# Side-chain replacements in an antibody Fv against NapD

The target is the chaperone NapD from a Gammaproteobacteria bacterium.

Target sequence: MNISGVLVKAYPEKIVNIEKILATMNGVEVHGNNKDGRIVITVEQASAGRVSDTLVEIQDVPGVLSAAMIYHQFED

Starting Fv, with heavy (HC) and light (LC) chains each numbered sequentially: VH: EVQLVESGGGLVQPGKSLKLSCEASGFTFSLYEMHWVRQAPGRGLESVAYINAEGSTTKYADAVKGRFTVSRDNAKNLLFLQMNILKSEDTAMYYCARLDVGTDYWGQGTMVTVSS VL: DIQMTQSPSSLPASLGDRVTINCQASQDIGRALNWYQQKPGKAPKLLIYYAALLADGVPSRFSGSGSGRDSSFTISSLESEDIGSYYCQQTRGKLFTFGPGTKLEIK

Co-folded model of the target and the binder:
Amino acid sequence: MNISGVLVKAYPEKIVNIEKILATMNGVEVHGNNKDGRIVITVEQASAGRVSDTLVEIQDVPGVLSAAMIYHQFED
Amino acid sequence: EVQLVESGGGLVQPGKSLKLSCEASGFTFSLYEMHWVRQAPGRGLESVAYINAEGSTTKYADAVKGRFTVSRDNAKNLLFLQMNILKSEDTAMYYCARLDVGTDYWGQGTMVTVSS
Amino acid sequence: DIQMTQSPSSLPASLGDRVTINCQASQDIGRALNWYQQKPGKAPKLLIYYAALLADGVPSRFSGSGSGRDSSFTISSLESEDIGSYYCQQTRGKLFTFGPGTKLEIK
Repeated sequence: MNISGVLVKAYPEKIVNIEKILATMNGVEVHGNNKDGRIVITVEQASAGRVSDTLVEIQDVPGVLSAAMIYHQFED
Repeated sequence: EVQLVESGGGLVQPGKSLKLSCEASGFTFSLYEMHWVRQAPGRGLESVAYINAEGSTTKYADAVKGRFTVSRDNAKNLLFLQMNILKSEDTAMYYCARLDVGTDYWGQGTMVTVSS
Repeated sequence: DIQMTQSPSSLPASLGDRVTINCQASQDIGRALNWYQQKPGKAPKLLIYYAALLADGVPSRFSGSGSGRDSSFTISSLESEDIGSYYCQQTRGKLFTFGPGTKLEIK
């Protein structure tokens, strides 16, 4: 299993609805947000390639300004 | 309260030009992408133009490319649609809209009638 | 541009009916699809976003589903206030495009 911490940025007034969208995605767990437009999530997938595909999908979510990996952990 | 108020519509002859304005209030206008959407009488909704928050990226429906230009003045909270070489098929109610994720705001529209 | 189609174009229905409207995109849009209601003389109103999420204040009798190119919208039990036109809208591109609409009428 591959686990990545991801910082998603969006305008503050869009965060609640973006979190609802992110929560519908396979392997994605929302951990919290700052009122200034930062959402902390984890992406857990069977492979690094699937993590990368999920990151692309997150970046395509309407209202997402950016999505950047903040850590990456491999777990057997 | 978010408000969007369109103006500048009217009766105009084919081949002429018209400039629509939309005044935004109740939110930080410069942080939001904006849309123009039109609806011909008795017909469906049609997106006309898109402009990003800073005004550096625009997109247009095929039917209006080369004739219409969307622009914005973020200091004055104004969105514009310059419509050139108007055709009868441009007759519609024109809405200014802020279309967010899960939230929408629309003006009441301004009517444009293109008729000889 | 991503083209959107809807079926049916007109839908007569009785109060209490389950109503379903279908929408198809010309290319894969994932779940980037909204549903709007427009009552006569009014601006449109968002009901469903991201294929299946309810906008704030929207009654639970409204629902949506789908992914890829095909989506559907359902009213579980039609009420008289639901009369109007319904539009799907793709949000994958920067220029959003709408379906041609479905006019819902009480028969």

Every structure and outcome here is a model's prediction rather than an experimental finding.

## Step 1: HC Leu31 to Arg

All told, the HC Leu31 to Arg variant is predicted to bind more strongly than the starting Fv. In CDR-H1, leucine only grazes target Tyr11, while arginine grazes target Glu13. A positive charge near that acid may help, though so faint a contact explains little. The variant becomes the template, the best design so far and the basis for the next step.

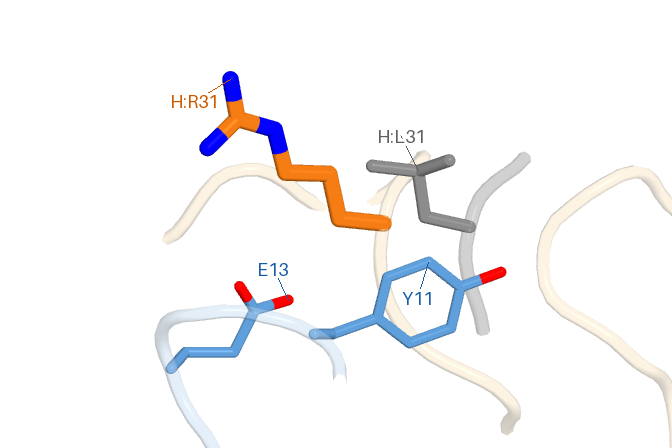
HC Leu31 to Arg near target Tyr11 and Glu13, with the old side chain gray, the new one orange and the target's residues blue. The close-ups each come from a single predicted structure, whose polar contacts are dashed; the text counts only contacts that most of the models share.

## Step 2: LC Tyr49 to Met

The thing to know about LC Tyr49 to Met is that it leaves the predicted interaction about as strong as before. This framework tyrosine hydrogen-bonds to target Asn17 and lies against Asn17 and Ile21. Methionine loses the bond and rests on target Asn17 and Lys20, while HC Arg31 settles against target Tyr11. A large, flexible side chain seems an adequate substitute, but the template keeps tyrosine.

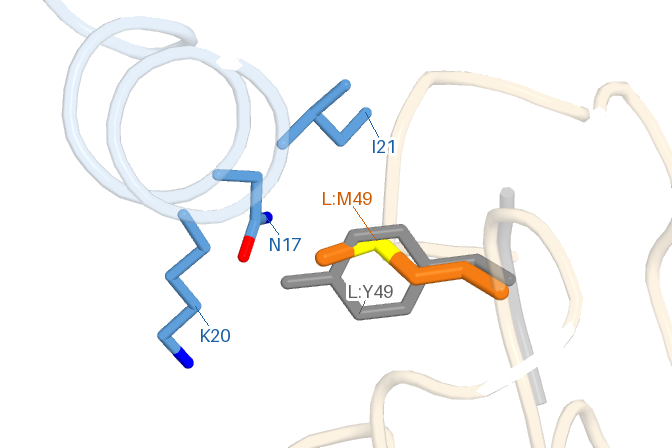
LC Tyr49 to Met, with target Asn17, Lys20 and Ile21.

## Step 3: HC Gly102 to Leu

Under HC Gly102 to Leu, predicted affinity drops sharply. The CDR-H3 glycine just reaches target Asn17, and with leucine the model cannot place the Fv reliably. There may be no room for a side chain, or the loop may need glycine's backbone freedom. Glycine stays.

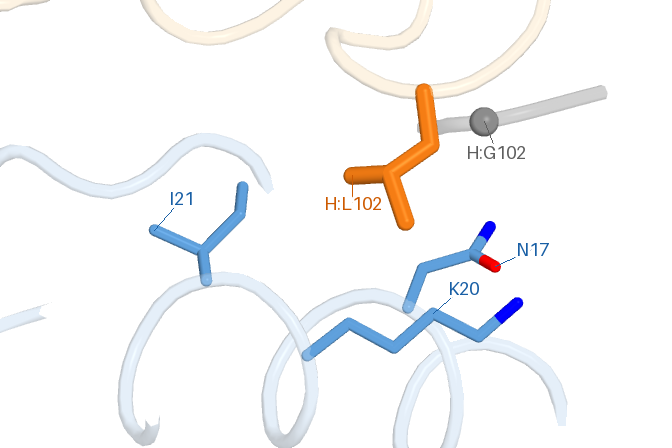
HC Gly102 to Leu, with target Asn17, Lys20 and Ile21.

## Step 4: LC Tyr49 to Thr and LC Tyr50 to Ile

What LC Tyr49 to Thr and LC Tyr50 to Ile together produce is much weaker predicted binding. In the template, these rings cover target Asn17, Ile21 and Pro62, with LC Tyr50 of CDR-L2 against the latter two. The variant has no dependable binding position. Smaller, branched side chains probably cannot cover the same surface, though neither replacement can be singled out. Both tyrosines remain.

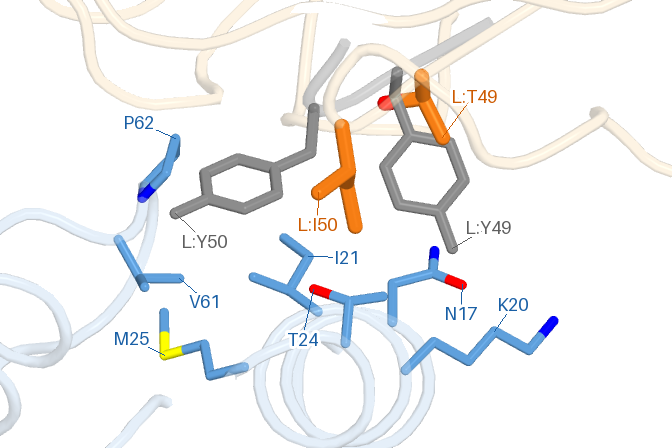
LC Tyr49 to Thr and Tyr50 to Ile, laid onto the template's pose near target Asn17, Ile21 and Pro62.

## Step 5: LC Ala52 to Lys and LC Leu53 to Val

All told, the variant with LC Ala52 to Lys and LC Leu53 to Val is expected to bind more strongly. In CDR-L2, alanine has no lasting contact, while leucine lies against target Lys20, Ile21 and Thr24. Afterward, valine holds the first two and the new lysine takes over Thr24. Sharing this helical surface between a compact side chain and a long one may improve the fit. The credit belongs to the pair, and both enter the template.

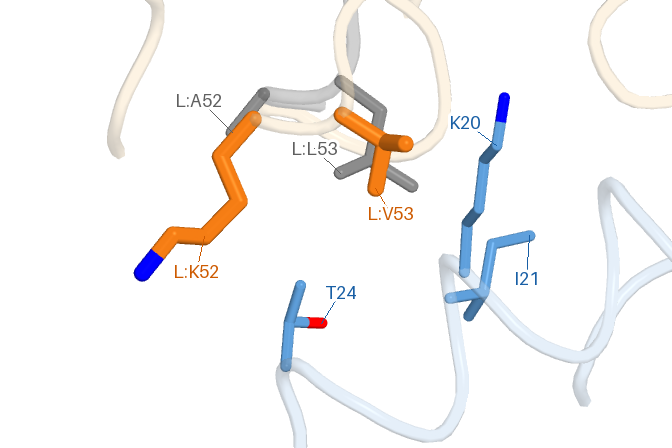
LC Ala52 to Lys and Leu53 to Val, with target Lys20, Ile21 and Thr24.

## Step 6: HC Tyr32 to Arg

The thing to know about HC Tyr32 to Arg is that it weakens the predicted interaction. The CDR-H1 tyrosine leans on target Glu13 and hydrogen-bonds to it. Arginine forms a salt bridge there, and HC Thr103 gains a hydrogen bond to target Asn17, but HC Asp100 loses its salt bridge to target Lys14. One ion pair apparently comes at the expense of another. The template keeps tyrosine.

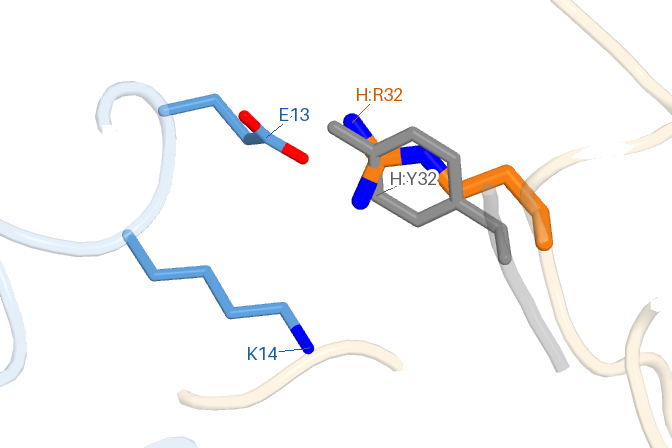
HC Tyr32 to Arg, with target Glu13 and Lys14.

## Step 7: LC Tyr49 to Ser

Under LC Tyr49 to Ser, computed affinity falls steeply. Tyrosine's contacts with target Asn17 and Ile21 disappear, and serine makes no stable ones of its own. Since methionine is tolerated and serine is not, reach and bulk appear to matter more than a hydroxyl. The replacement is dropped.

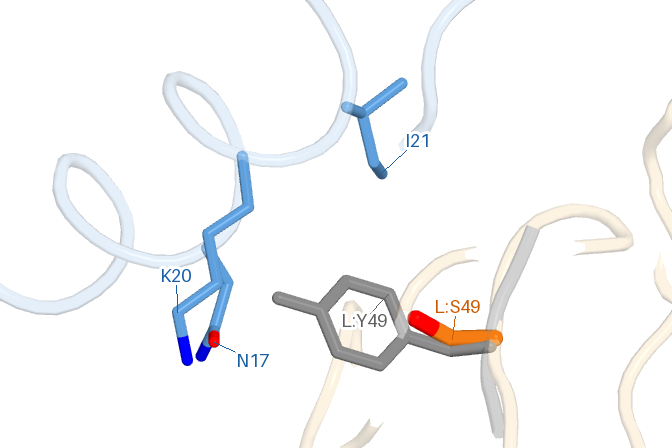
LC Tyr49 to Ser, with target Asn17, Lys20 and Ile21.

## Step 8: HC Arg31 to Ser

What HC Arg31 to Ser produces is weaker predicted binding. Arginine rests against target Tyr11, which the short serine no longer holds. As in step 6, HC Thr103 gains a hydrogen bond to target Asn17 while the salt bridge from HC Asp100 to target Lys14 breaks. Either loss could contribute, and arginine stays.

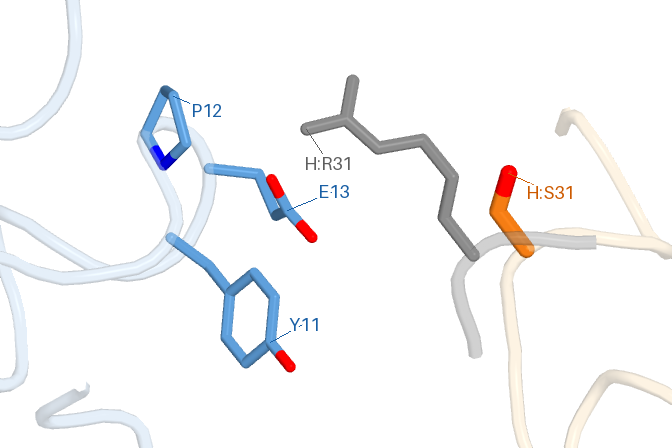
HC Arg31 to Ser, with target Tyr11, Pro12 and Glu13.

## Step 9: LC Asp56 to Leu

All told, the LC Asp56 to Leu variant is predicted to bind about as well as the template. The CDR-L2 aspartate forms a salt bridge with target Lys20, whereas leucine makes no lasting contact. The bridge seems dispensable, perhaps because water solvates both charges well when they are apart. The template is unchanged.

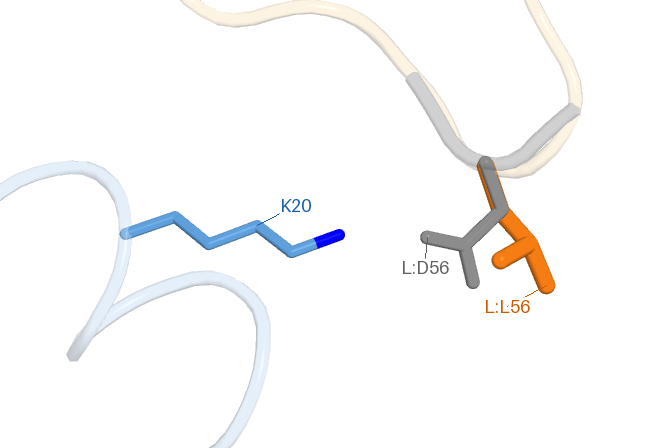
LC Asp56 to Leu, with target Lys20.

## Step 10: HC Asp100 to Lys and HC Thr103 to Asn

The thing to know about pairing HC Asp100 to Lys with HC Thr103 to Asn is that it greatly weakens the predicted interaction. In the template's CDR-H3, aspartate lies against target Lys14 in a salt bridge, and threonine brushes target Asn17. With both replaced, the model finds no convincing placement. Charge repulsion is a likely cause, but this step cannot separate the replacements. Neither is kept.

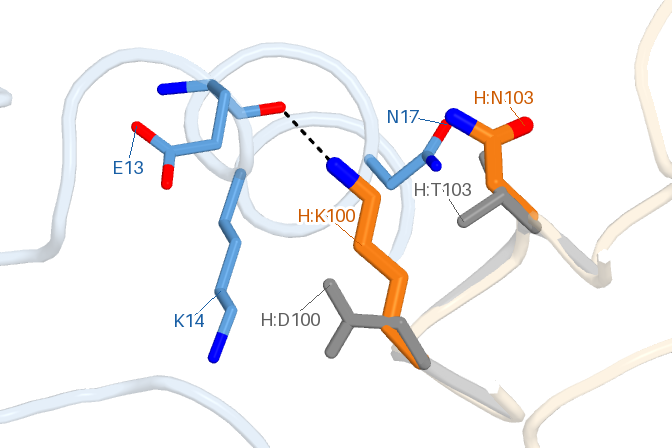
HC Asp100 to Lys and Thr103 to Asn, with target Glu13, Lys14 and Asn17.

## Step 11: HC Asp100 to Lys

Under HC Asp100 to Lys alone, predicted affinity goes far down, again without a reliable placement. The reversal removes the acidic partner of target Lys14 and presumably sets two positive charges against each other. It is enough to account for step 10, leaving the effect of asparagine at HC position 103 unknown. Aspartate stays.

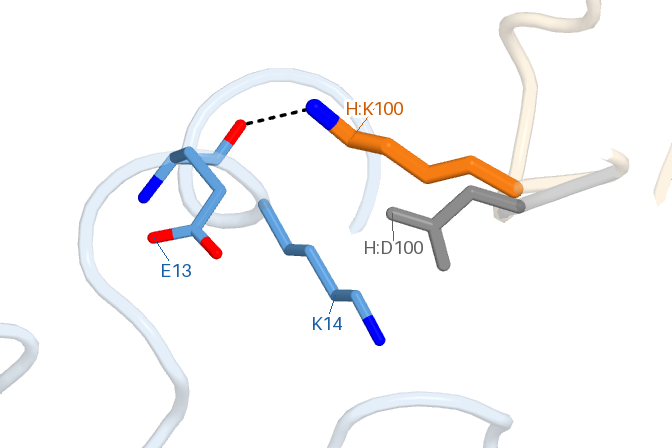
HC Asp100 to Lys, with target Glu13 and Lys14.

## Step 12: HC Thr57 to Asp and LC Gly93 to Ser

What HC Thr57 to Asp and LC Gly93 to Ser produce is essentially unaltered predicted binding. These positions, in CDR-H2 and CDR-L3 respectively, have no persistent target contact before or after, which probably explains the indifference. The template takes neither replacement.

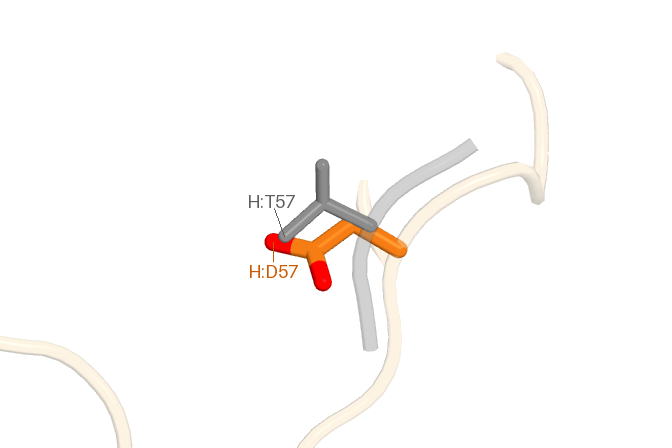
HC Thr57 to Asp, with no target residue close enough to draw.

## Step 13: LC Val53 to Gln

All told, the LC Val53 to Gln variant is modelled as binding far more weakly. Valine sits against target Lys20 and Ile21, but glutamine only skims them and Thr24. LC Lys52 also loses its contact with target Thr24. A polar amide seems ill suited to a patch formed by isoleucine and the hydrocarbon stem of lysine. Valine is retained.

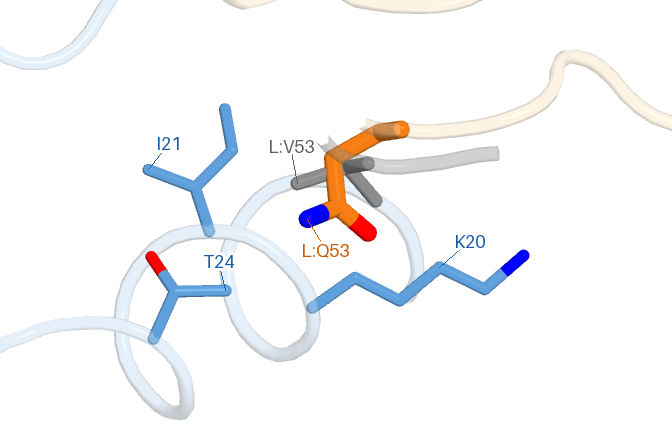
LC Val53 to Gln, with target Lys20, Ile21 and Thr24.

## Step 14: HC Arg31 to Leu

The thing to know about HC Arg31 to Leu, which restores the starting residue, is that it weakens the predicted interaction. The contact with target Tyr11 is lost, although HC Thr103 gains a hydrogen bond to target Asn17. With both leucine and serine trailing arginine, length or positive charge seems to be what counts here. Arginine remains.

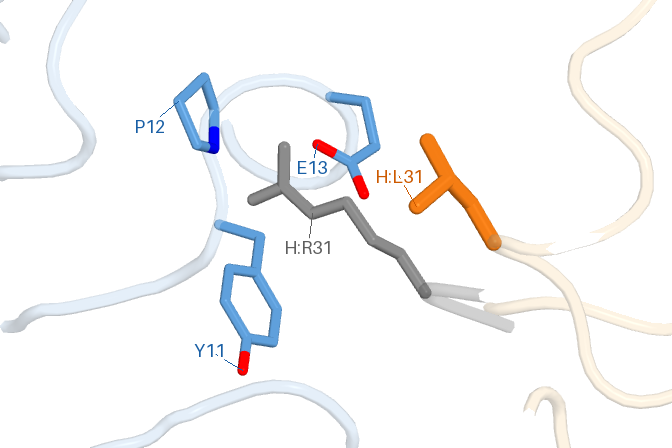
HC Arg31 to Leu, with target Tyr11, Pro12 and Glu13.

## Step 15: LC Ala32 to His

Under LC Ala32 to His, predicted affinity goes up. The CDR-L1 alanine has no regular contact with the target, whereas histidine lies against target Asp60 and hydrogen-bonds to it. The ring probably fills unused space while offering a donor to the carboxylate. Histidine joins the template.

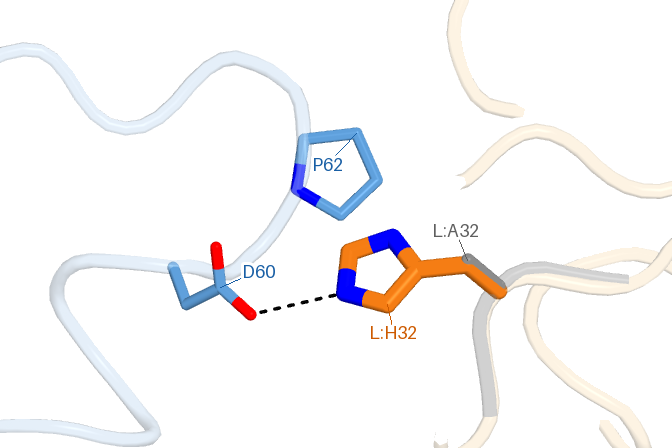
LC Ala32 to His, with target Asp60 and Pro62.

## Step 16: LC Tyr49 to Phe

What LC Tyr49 to Phe produces is much the same predicted binding. Tyrosine now hydrogen-bonds to both the side chain and backbone of target Asn17. Phenylalanine gives up those bonds but still covers target Asn17 and Ile21. Alongside methionine and serine, this suggests that packing is the position's main job. The template keeps tyrosine.

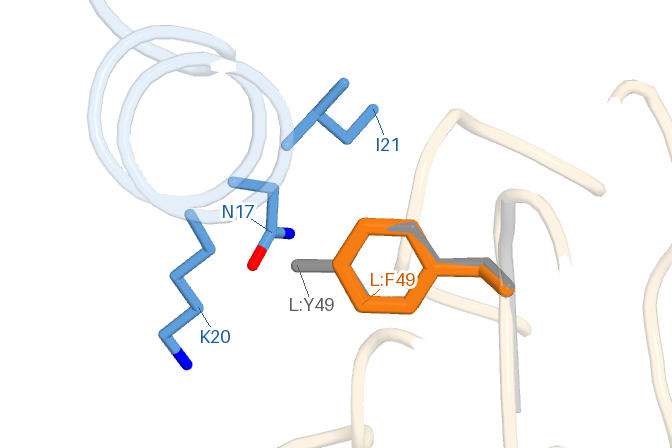
LC Tyr49 to Phe, with target Asn17, Lys20 and Ile21.

## Step 17: HC Thr103 to Val

All told, the HC Thr103 to Val variant is predicted to bind far more weakly. Threonine only brushes target Asn17, yet with valine that contact goes and the pose changes. HC Val101 loses its packing against target Lys14 and Pro62 and its backbone hydrogen bond to target Asn17. New contacts from HC Arg31 to target Tyr11, Glu13 and Lys14 do not compensate. The two side chains have nearly the same shape, so threonine's hydroxyl may help position CDR-H3. Threonine stays.

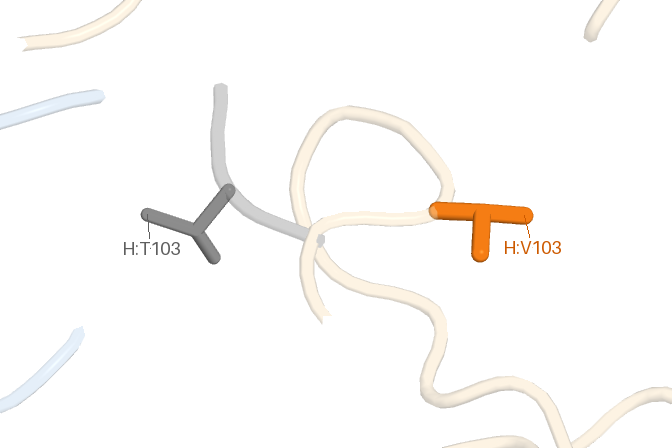
HC Thr103 to Val, with the template laid onto the variant's pose and no target residue close enough to draw.

## The resulting design

The best design is the template from step 15, carrying HC Leu31 to Arg, LC Ala32 to His, LC Ala52 to Lys and LC Leu53 to Val. It is predicted to bind much more strongly than the starting Fv, with a confidently modelled interface.

Its sequence: VH: EVQLVESGGGLVQPGKSLKLSCEASGFTFSRYEMHWVRQAPGRGLESVAYINAEGSTTKYADAVKGRFTVSRDNAKNLLFLQMNILKSEDTAMYYCARLDVGTDYWGQGTMVTVSS VL: DIQMTQSPSSLPASLGDRVTINCQASQDIGRHLNWYQQKPGKAPKLLIYYAKVLADGVPSRFSGSGSGRDSSFTISSLESEDIGSYYCQQTRGKLFTFGPGTKLEIK

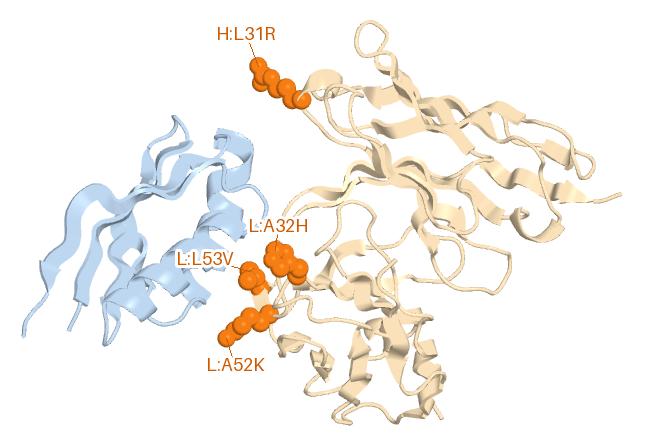
The whole complex, with the target pale blue, the Fv pale orange and the side chains that differ from the start as orange spheres.

## What NapD wants from a binder

The predictions favor close packing along the target's helical surface at Asn17, Lys20, Ile21 and Thr24, extending to Pro62 in a loop. LC position 49 needs bulk, with tyrosine, phenylalanine and methionine all serving. Beside it, LC Tyr50 covers target Ile21 and Pro62, and LC position 53 suits a nonpolar side chain, best as valine paired with LC Lys52.

Polar contacts complete the light chain's hold. LC His32 hydrogen-bonds to target Asp60, LC Arg92 forms a salt bridge with the same acid, and LC Arg31 hydrogen-bonds to target Thr24.

In the heavy chain, Val101 lies against target Lys14 and Pro62 and bonds to target Asn17 through its backbone. The predictions favor keeping HC Asp100, Gly102 and Thr103 around it, along with HC Arg31 and Tyr32, although none of these five is among the best design's firm contacts.

They disfavor shrinking LC position 49 to serine, putting a polar amide at LC position 53, facing target Lys14 with a positive charge, adding bulk at HC position 102 and removing the hydroxyl at HC position 103.